# Side-chain swaps in a minibinder against a collagen triple helix repeat family protein

Target, from Eubacteriales: MTGATGVGIAEYAYIYNLGLQVVPIEADISFSNNGVILGNITHALGTAPIILGDAGTYSIWFNASCNEPNQFALFQNGAAVAGAIYGSGAGTQPNPGMVMVIANAGDVLTLRNHSSAAAVTLQTLAGGTQSNADAAILIQKMT

Starting binder, 69 residues: DLNASSEEIKKVMDKMWEFLKKQVASGYKDIGAQLKVNELFQKYQQNPEFRQEMQKLEQRFIKYLEENQ

In silico complex, binder last:
Amino acid sequence: MTGATGVGIAEYAYIYNLGLQVVPIEADISFSNNGVILGNITHALGTAPIILGDAGTYSIWFNASCNEPNQFALFQNGAAVAGAIYGSGAGTQPNPGMVMVIANAGDVLTLRNHSSAAAVTLQTLAGGTQSNADAAILIQKMT
Amino acid sequence: DLNASSEEIKKVMDKMWEFLKKQVASGYKDIGAQLKVNELFQKYQQNPEFRQEMQKLEQRFIKYLEENQ
């Protein structure tokens, strides 16, 4: 018997993309980089899927900055998460989203250009000469 | 709230930050604090200044999580 069964183990991940990416309608963002990852959250560099290894309730923050107006949605196991479609009516503006999901072990998250009018281009070199995180997802296990 | 002043936006971001810290300090047991963060996000998420501040808050929170491992 463990004293803190089901609690006290922090799991979080910061996963992001640097550089230009064209994302067709209904395609998922590929994330070029992993920041800090703690726990059983996994992501292979340059791929779209993010794997939640443990069941639980997760807080998911995501954002995309595109040259175009856009709508992005969080998908879980290939289905849109309720309440997780977020839009920007203008290009060159951050499009942040925030949602909580209940996951089973092994669930797969993707961030999809779900309902934009067209393919979008993730905005690199925004405001400067360095590549910026033009799409990012922050995952935090709550329970 | 599209019409929120810059001062109001700064106060909202401060509130969100305090709730995020409370959640972490509780060992992630305070889901109510996260729900308050979500409520504030939904109210202000269309505001352009809020959108810019959310990117900063995200980076601040990531750094905080790293420092409190």

The binder's three helices lie against a largely β-stranded surface that includes the target's W61, Y86, M98, L138 and Q140, with loop residues such as P94 alongside. All structures and binding changes here are computed predictions, not experimental observations. Each variant is built on, and compared with, the best design so far, called the incumbent.

## 1. Position 23

The first swap is Q to L at position 23, in helix 1, where the glutamine hydrogen-bonds to target Q140 and rests against M142. The modelled interaction gets much weaker, and no reliable pose emerges. Leucine cannot form that hydrogen bond, which may matter here.

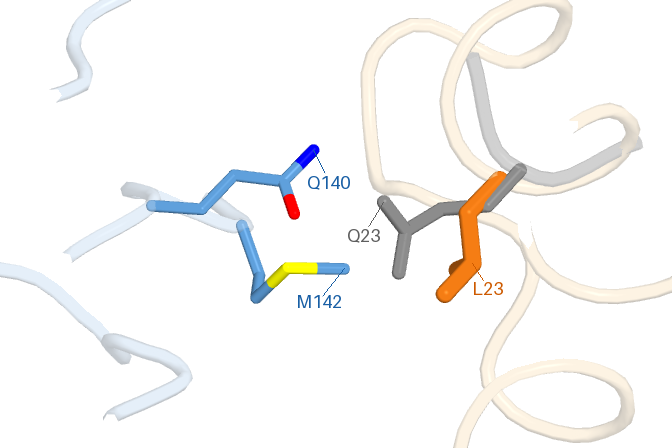
Q to L at position 23 beside target Q140 and M142, with the old side chain gray, the new one orange and target residues blue. Each close-up shows one of several predicted models, with close polar atoms joined by dashes; some don't hold up in repeat predictions, and the text doesn't count them.

## 2. Positions 16 and 66

This variant combines M to L at position 16 with E to Q at position 66. Binder M16 has no lasting target contact, while E66, in helix 3, lies against target V36. The pair is predicted to be severely damaging. With the binder's placement uncertain, neither swap can be singled out.

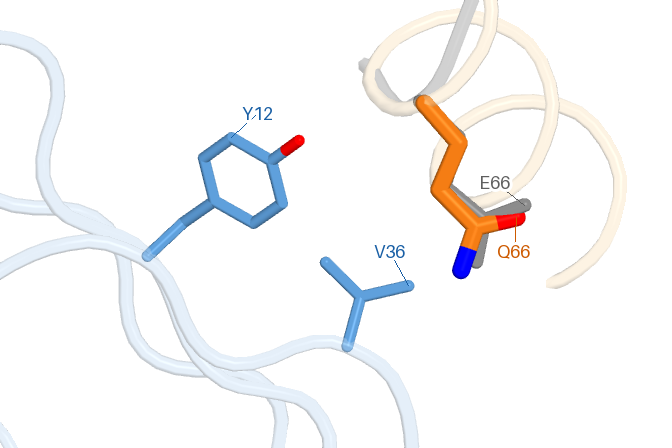
E to Q at position 66, with target Y12 and V36.

## 3. Position 62

I to A at position 62 shortens a helix 3 side chain that sits against target Y14 and L138. The modelled interface deteriorates sharply and no longer settles into a dependable arrangement. Alanine is probably too small to cover this hydrophobic patch.

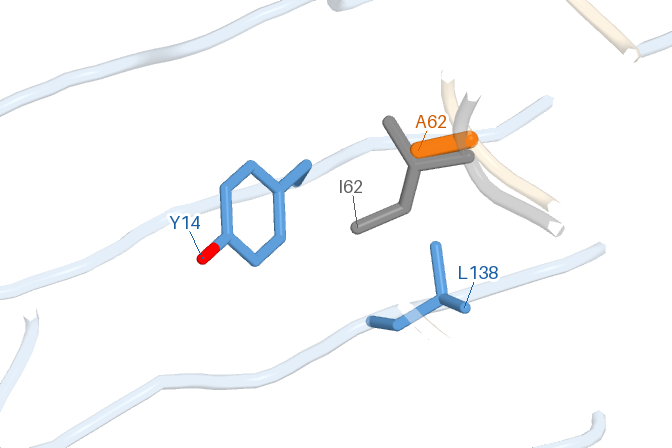
I to A at position 62, with target Y14 and L138.

## 4. Positions 54 and 58

Helix 3 takes M to F at position 54 and E to D at position 58. Both original residues touch target W61, and the glutamate also hydrogen-bonds to N63. The variant is far inferior by the score, with no trustworthy pose. A rigid ring might crowd the tryptophan, or the shorter acid might miss the asparagine.

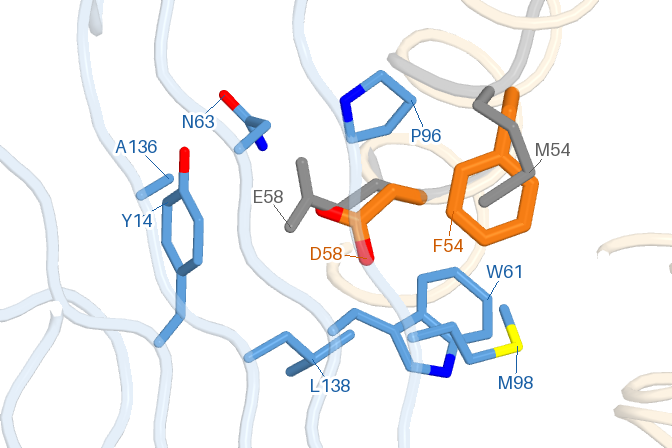
M to F at position 54 and E to D at position 58, around target W61 and N63.

## 5. Position 46

Q to T at position 46 alters a loop residue that only grazes target G87. This is predicted to be strongly deleterious, and the binder's position becomes uncertain. So faint a contact does not explain the result; the starting complex may simply be fragile in the model.

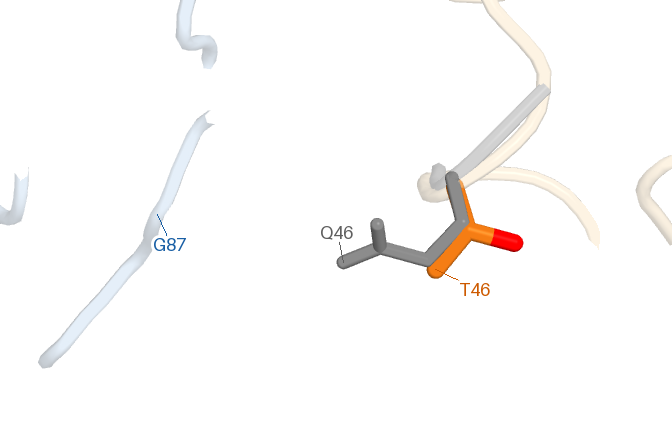
Q to T at position 46, near target G87.

## 6. Position 23

Q to W at position 23 replaces the glutamine that meets target Q140 and M142. Predicted binding falls steeply, without a convincing pose. Like leucine, tryptophan lacks glutamine's flexible amide, which this setting may prefer.

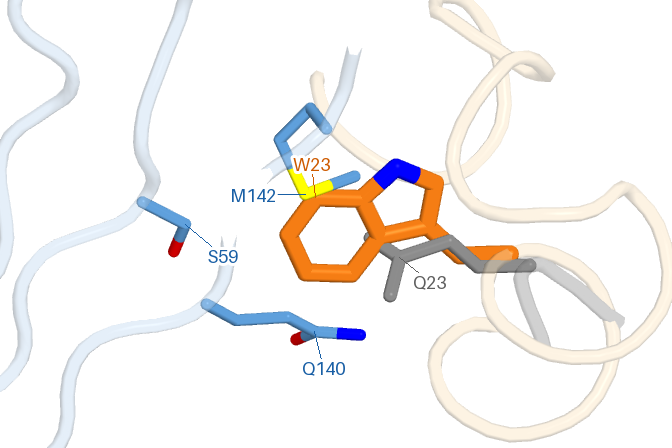
Q to W at position 23, with target S59, Q140 and M142.

## 7. Position 28

Y to G at position 28 removes a ring from the loop after helix 1, where it contacts target A10, Q140 and M142. The modelled interface improves greatly, and this variant becomes the incumbent.

The glycine only brushes target I9, M142 and T143. Elsewhere, binder R51 gains a hydrogen bond to target S88 and binder L65 reaches target I9, although a few other contacts disappear. The tyrosine may have obstructed seating, or glycine may let the loop turn more comfortably.

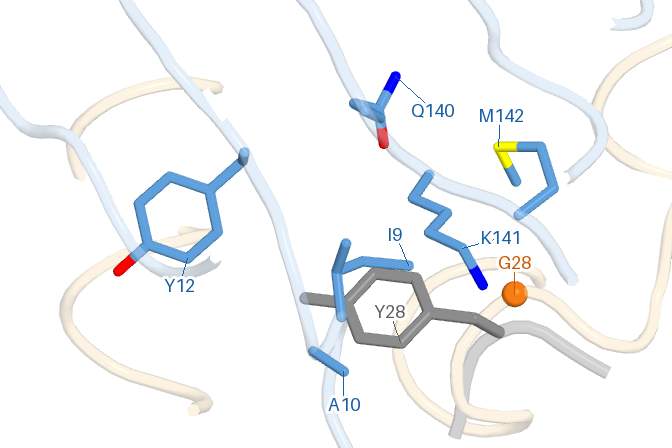
Y to G at position 28, with target I9, A10, Q140 and M142.

## 8. Position 52

Q to L at position 52 changes a helix 3 residue resting on target P94. The swap is predicted to be neutral, so the incumbent stays. Leucine touches the same proline, suggesting that this contact needs no amide.

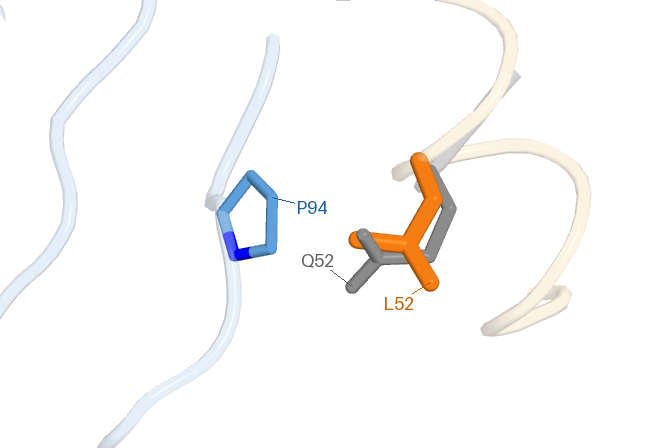
Q to L at position 52, beside target P94.

## 9. Position 51

Next is R to Q at position 51, in helix 3. The arginine hydrogen-bonds to target S88 and the backbone of G87 and P94, and also lies along P96. The modelled interaction gets weaker. Glutamine keeps only the P96 contact, probably because it lacks arginine's reach and multiple hydrogen-bond donors.

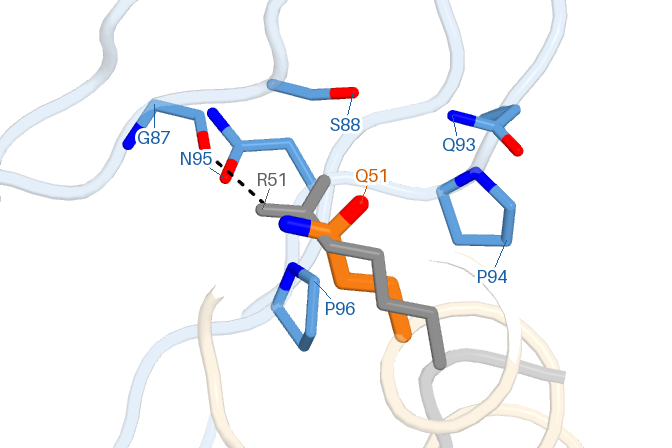
R to Q at position 51, with target G87, S88, P94 and P96.

## 10. Position 69

Q to M at position 69 replaces the binder's last residue, which hydrogen-bonds to target Y12 and touches L38. By the score, the variant is inferior. Methionine contacts both residues, but nonpolar packing apparently does not repay the lost hydrogen bond.

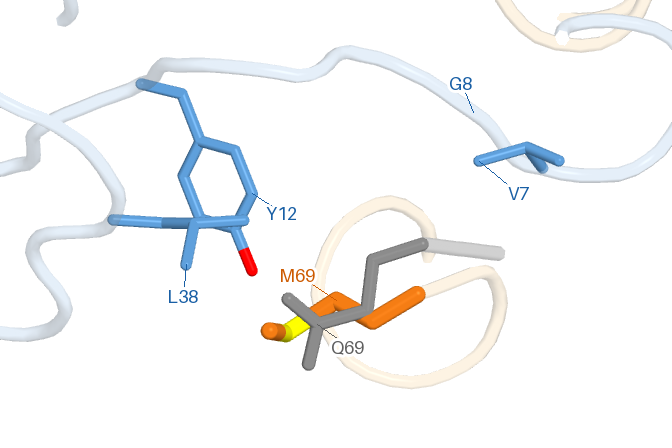
Q to M at position 69, with target Y12 and L38.

## 11. Position 61

F to W at position 61 enlarges a helix 3 ring that leans on target W61 and Q140. The change is predicted to be damaging. The new indole still meets target W61 and hydrogen-bonds to Q140, but binder Q23 loses its own bond to Q140 and binder I31 leaves target M142. The larger ring may displace its neighbours.

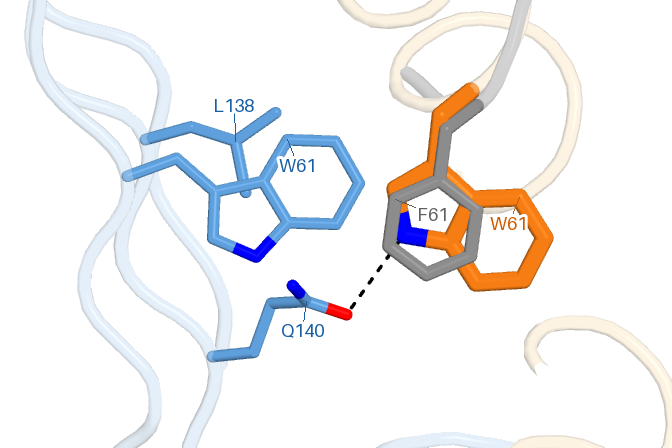
F to W at binder position 61, with target W61, L138 and Q140.

## 12. Positions 24 and 65

V to L at position 24 accompanies L to F at position 65. Binder V24 forms a backbone-to-backbone hydrogen bond with target G8, and binder L65 nestles against target I9 and Y12. The modelled interface deteriorates greatly.

The binder shifts, leaving its L24 just brushing target P24 and its F65 without a stable contact. Added bulk at either position could be responsible.

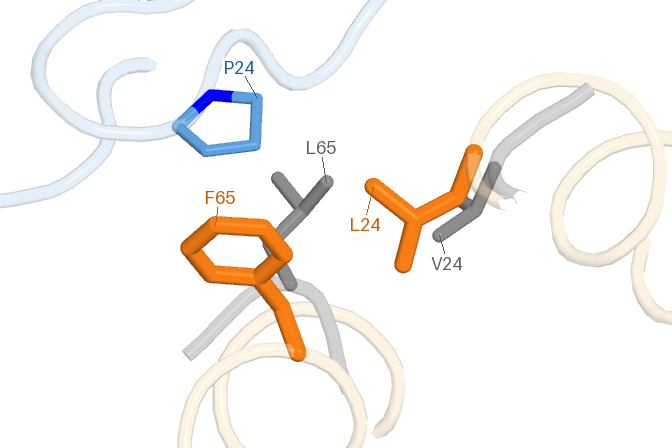
V to L at position 24 and L to F at position 65, with target P24.

## 13. Positions 34 and 61

Here the swaps are Q to W at position 34 and F to Y at position 61. The helix 2 glutamine touches target S59, M100 and M142; the phenylalanine touches target W61 and Q140. Together they are predicted to be advantageous, and both enter the incumbent.

Binder W34 keeps the glutamine's partners, adds target V99 and hydrogen-bonds to S59. Binder Y61 adds target L138 and a hydrogen bond to Q140. A broad indole plausibly suits the methionines, and tyrosine offers a polar group with less bulk than tryptophan, but the two contributions cannot be separated.

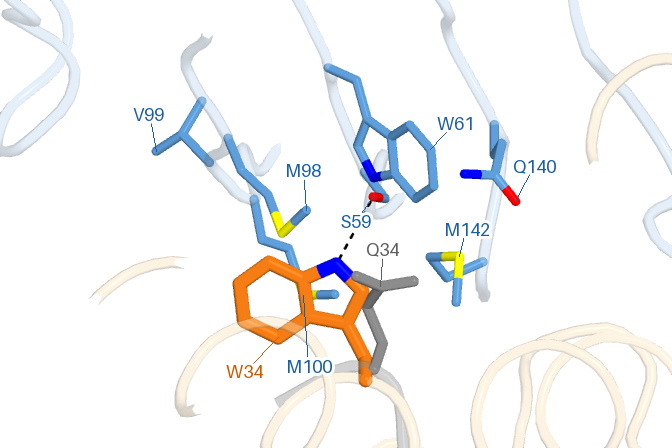
Q to W at position 34, with target S59, V99, M100 and M142.

## 14. Position 28

G to R at position 28 puts a long, charged side chain where glycine skims target I9 and M142. The result is far inferior by the score and has no reliable pose. Taken with the tyrosine comparison, this suggests the loop needs either clearance or glycine's backbone freedom.

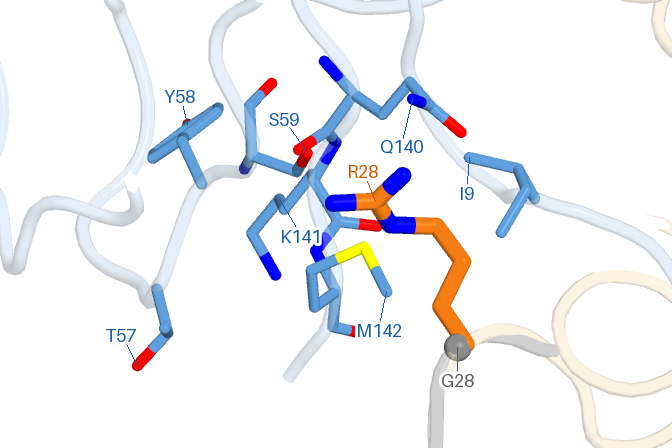
G to R at position 28, with target I9, Q140 and M142.

## 15. Positions 42 and 61

Q to V at position 42 is paired with Y to D at position 61. The helix 2 glutamine hydrogen-bonds to target Y86, while the tyrosine contacts target W61, L138 and Q140. The modelled interaction gets weaker.

Valine makes no persistent contact. Aspartate still touches target L138 and bonds to Q140, but leaves target W61. Losing the Y86 bond, the ring, or both could account for the decline.

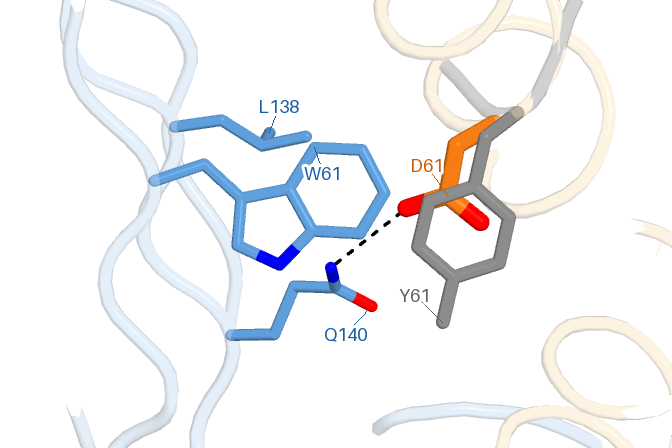
Y to D at binder position 61, with target W61, L138 and Q140.

## 16. Position 58

E to M at position 58 replaces the acid that lies against target W61 and hydrogen-bonds to N63. This is predicted to be beneficial, and the variant becomes the incumbent.

Methionine spans target W61 and L138, while binder Q55 now meets target N63 and binder L57 meets target W61. Binder W34 loses its bond to target S59. A nonpolar chain probably fits this hydrophobic patch better than a charge that is costly to bury.

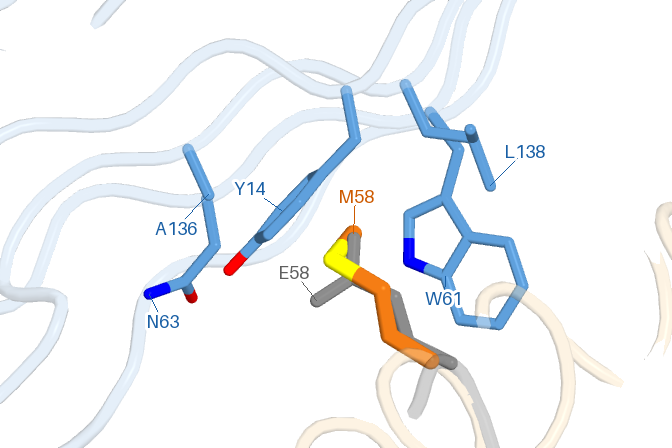
E to M at position 58, with target W61, N63 and L138.

## 17. Position 58

M to L at position 58 introduces a branched side chain where methionine bridges target W61 and L138. The swap is predicted to be tolerated, with essentially no change, and the incumbent stays. Leucine reaches both residues, so hydrophobicity seems more important here than exact shape.

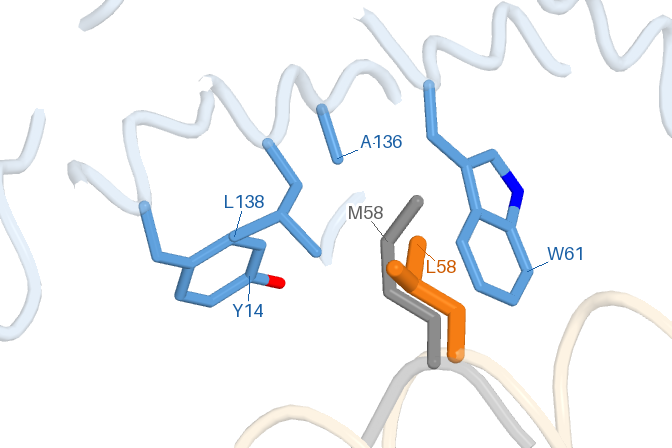
M to L at position 58, with target W61 and L138.

## The resulting design

The best design is variant 16, carrying G28, W34, M58 and Y61. It has a confidently modelled interface and is far superior to the start by the score.

Final binder: DLNASSEEIKKVMDKMWEFLKKQVASGGKDIGAWLKVNELFQKYQQNPEFRQEMQKLMQRYIKYLEENQ

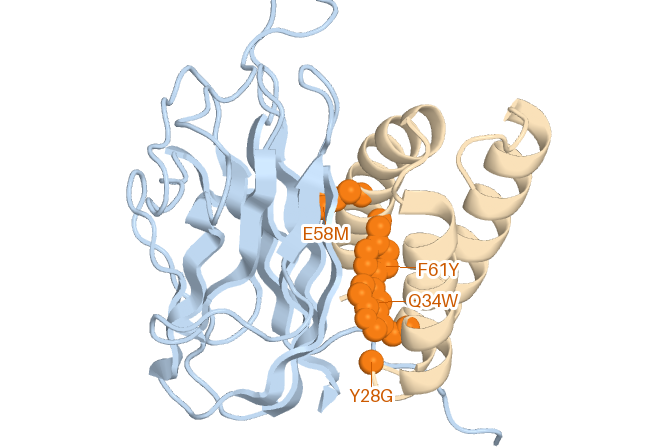
The whole final complex, with the target pale blue, the binder pale orange and side chains that differ from the start as orange spheres.

## What this target wants

The predictions favor hydrophobic cover over target W61, L138 and Y14, with methionine or leucine at binder position 58 and isoleucine rather than alanine at 62. They favor binder W34, against the target's methionines, together with Y61, against target Q140, though these are supported only as a pair. Binder F41 covers target Y86, P96 and M98 but is untested.

Around this core, the predictions favor arginine at binder position 51 for the target backbone at G87 and P94, and glutamine at 69 for target Y12. Glutamine is also preferred at 23, although its bond to target Q140 is absent from the final model. Position 52 accepts glutamine or leucine.

The model favors glycine at binder position 28 and argues against large side chains there. It also disfavors tryptophan at 61, threonine at 46, and enlarging 24 and 65 together.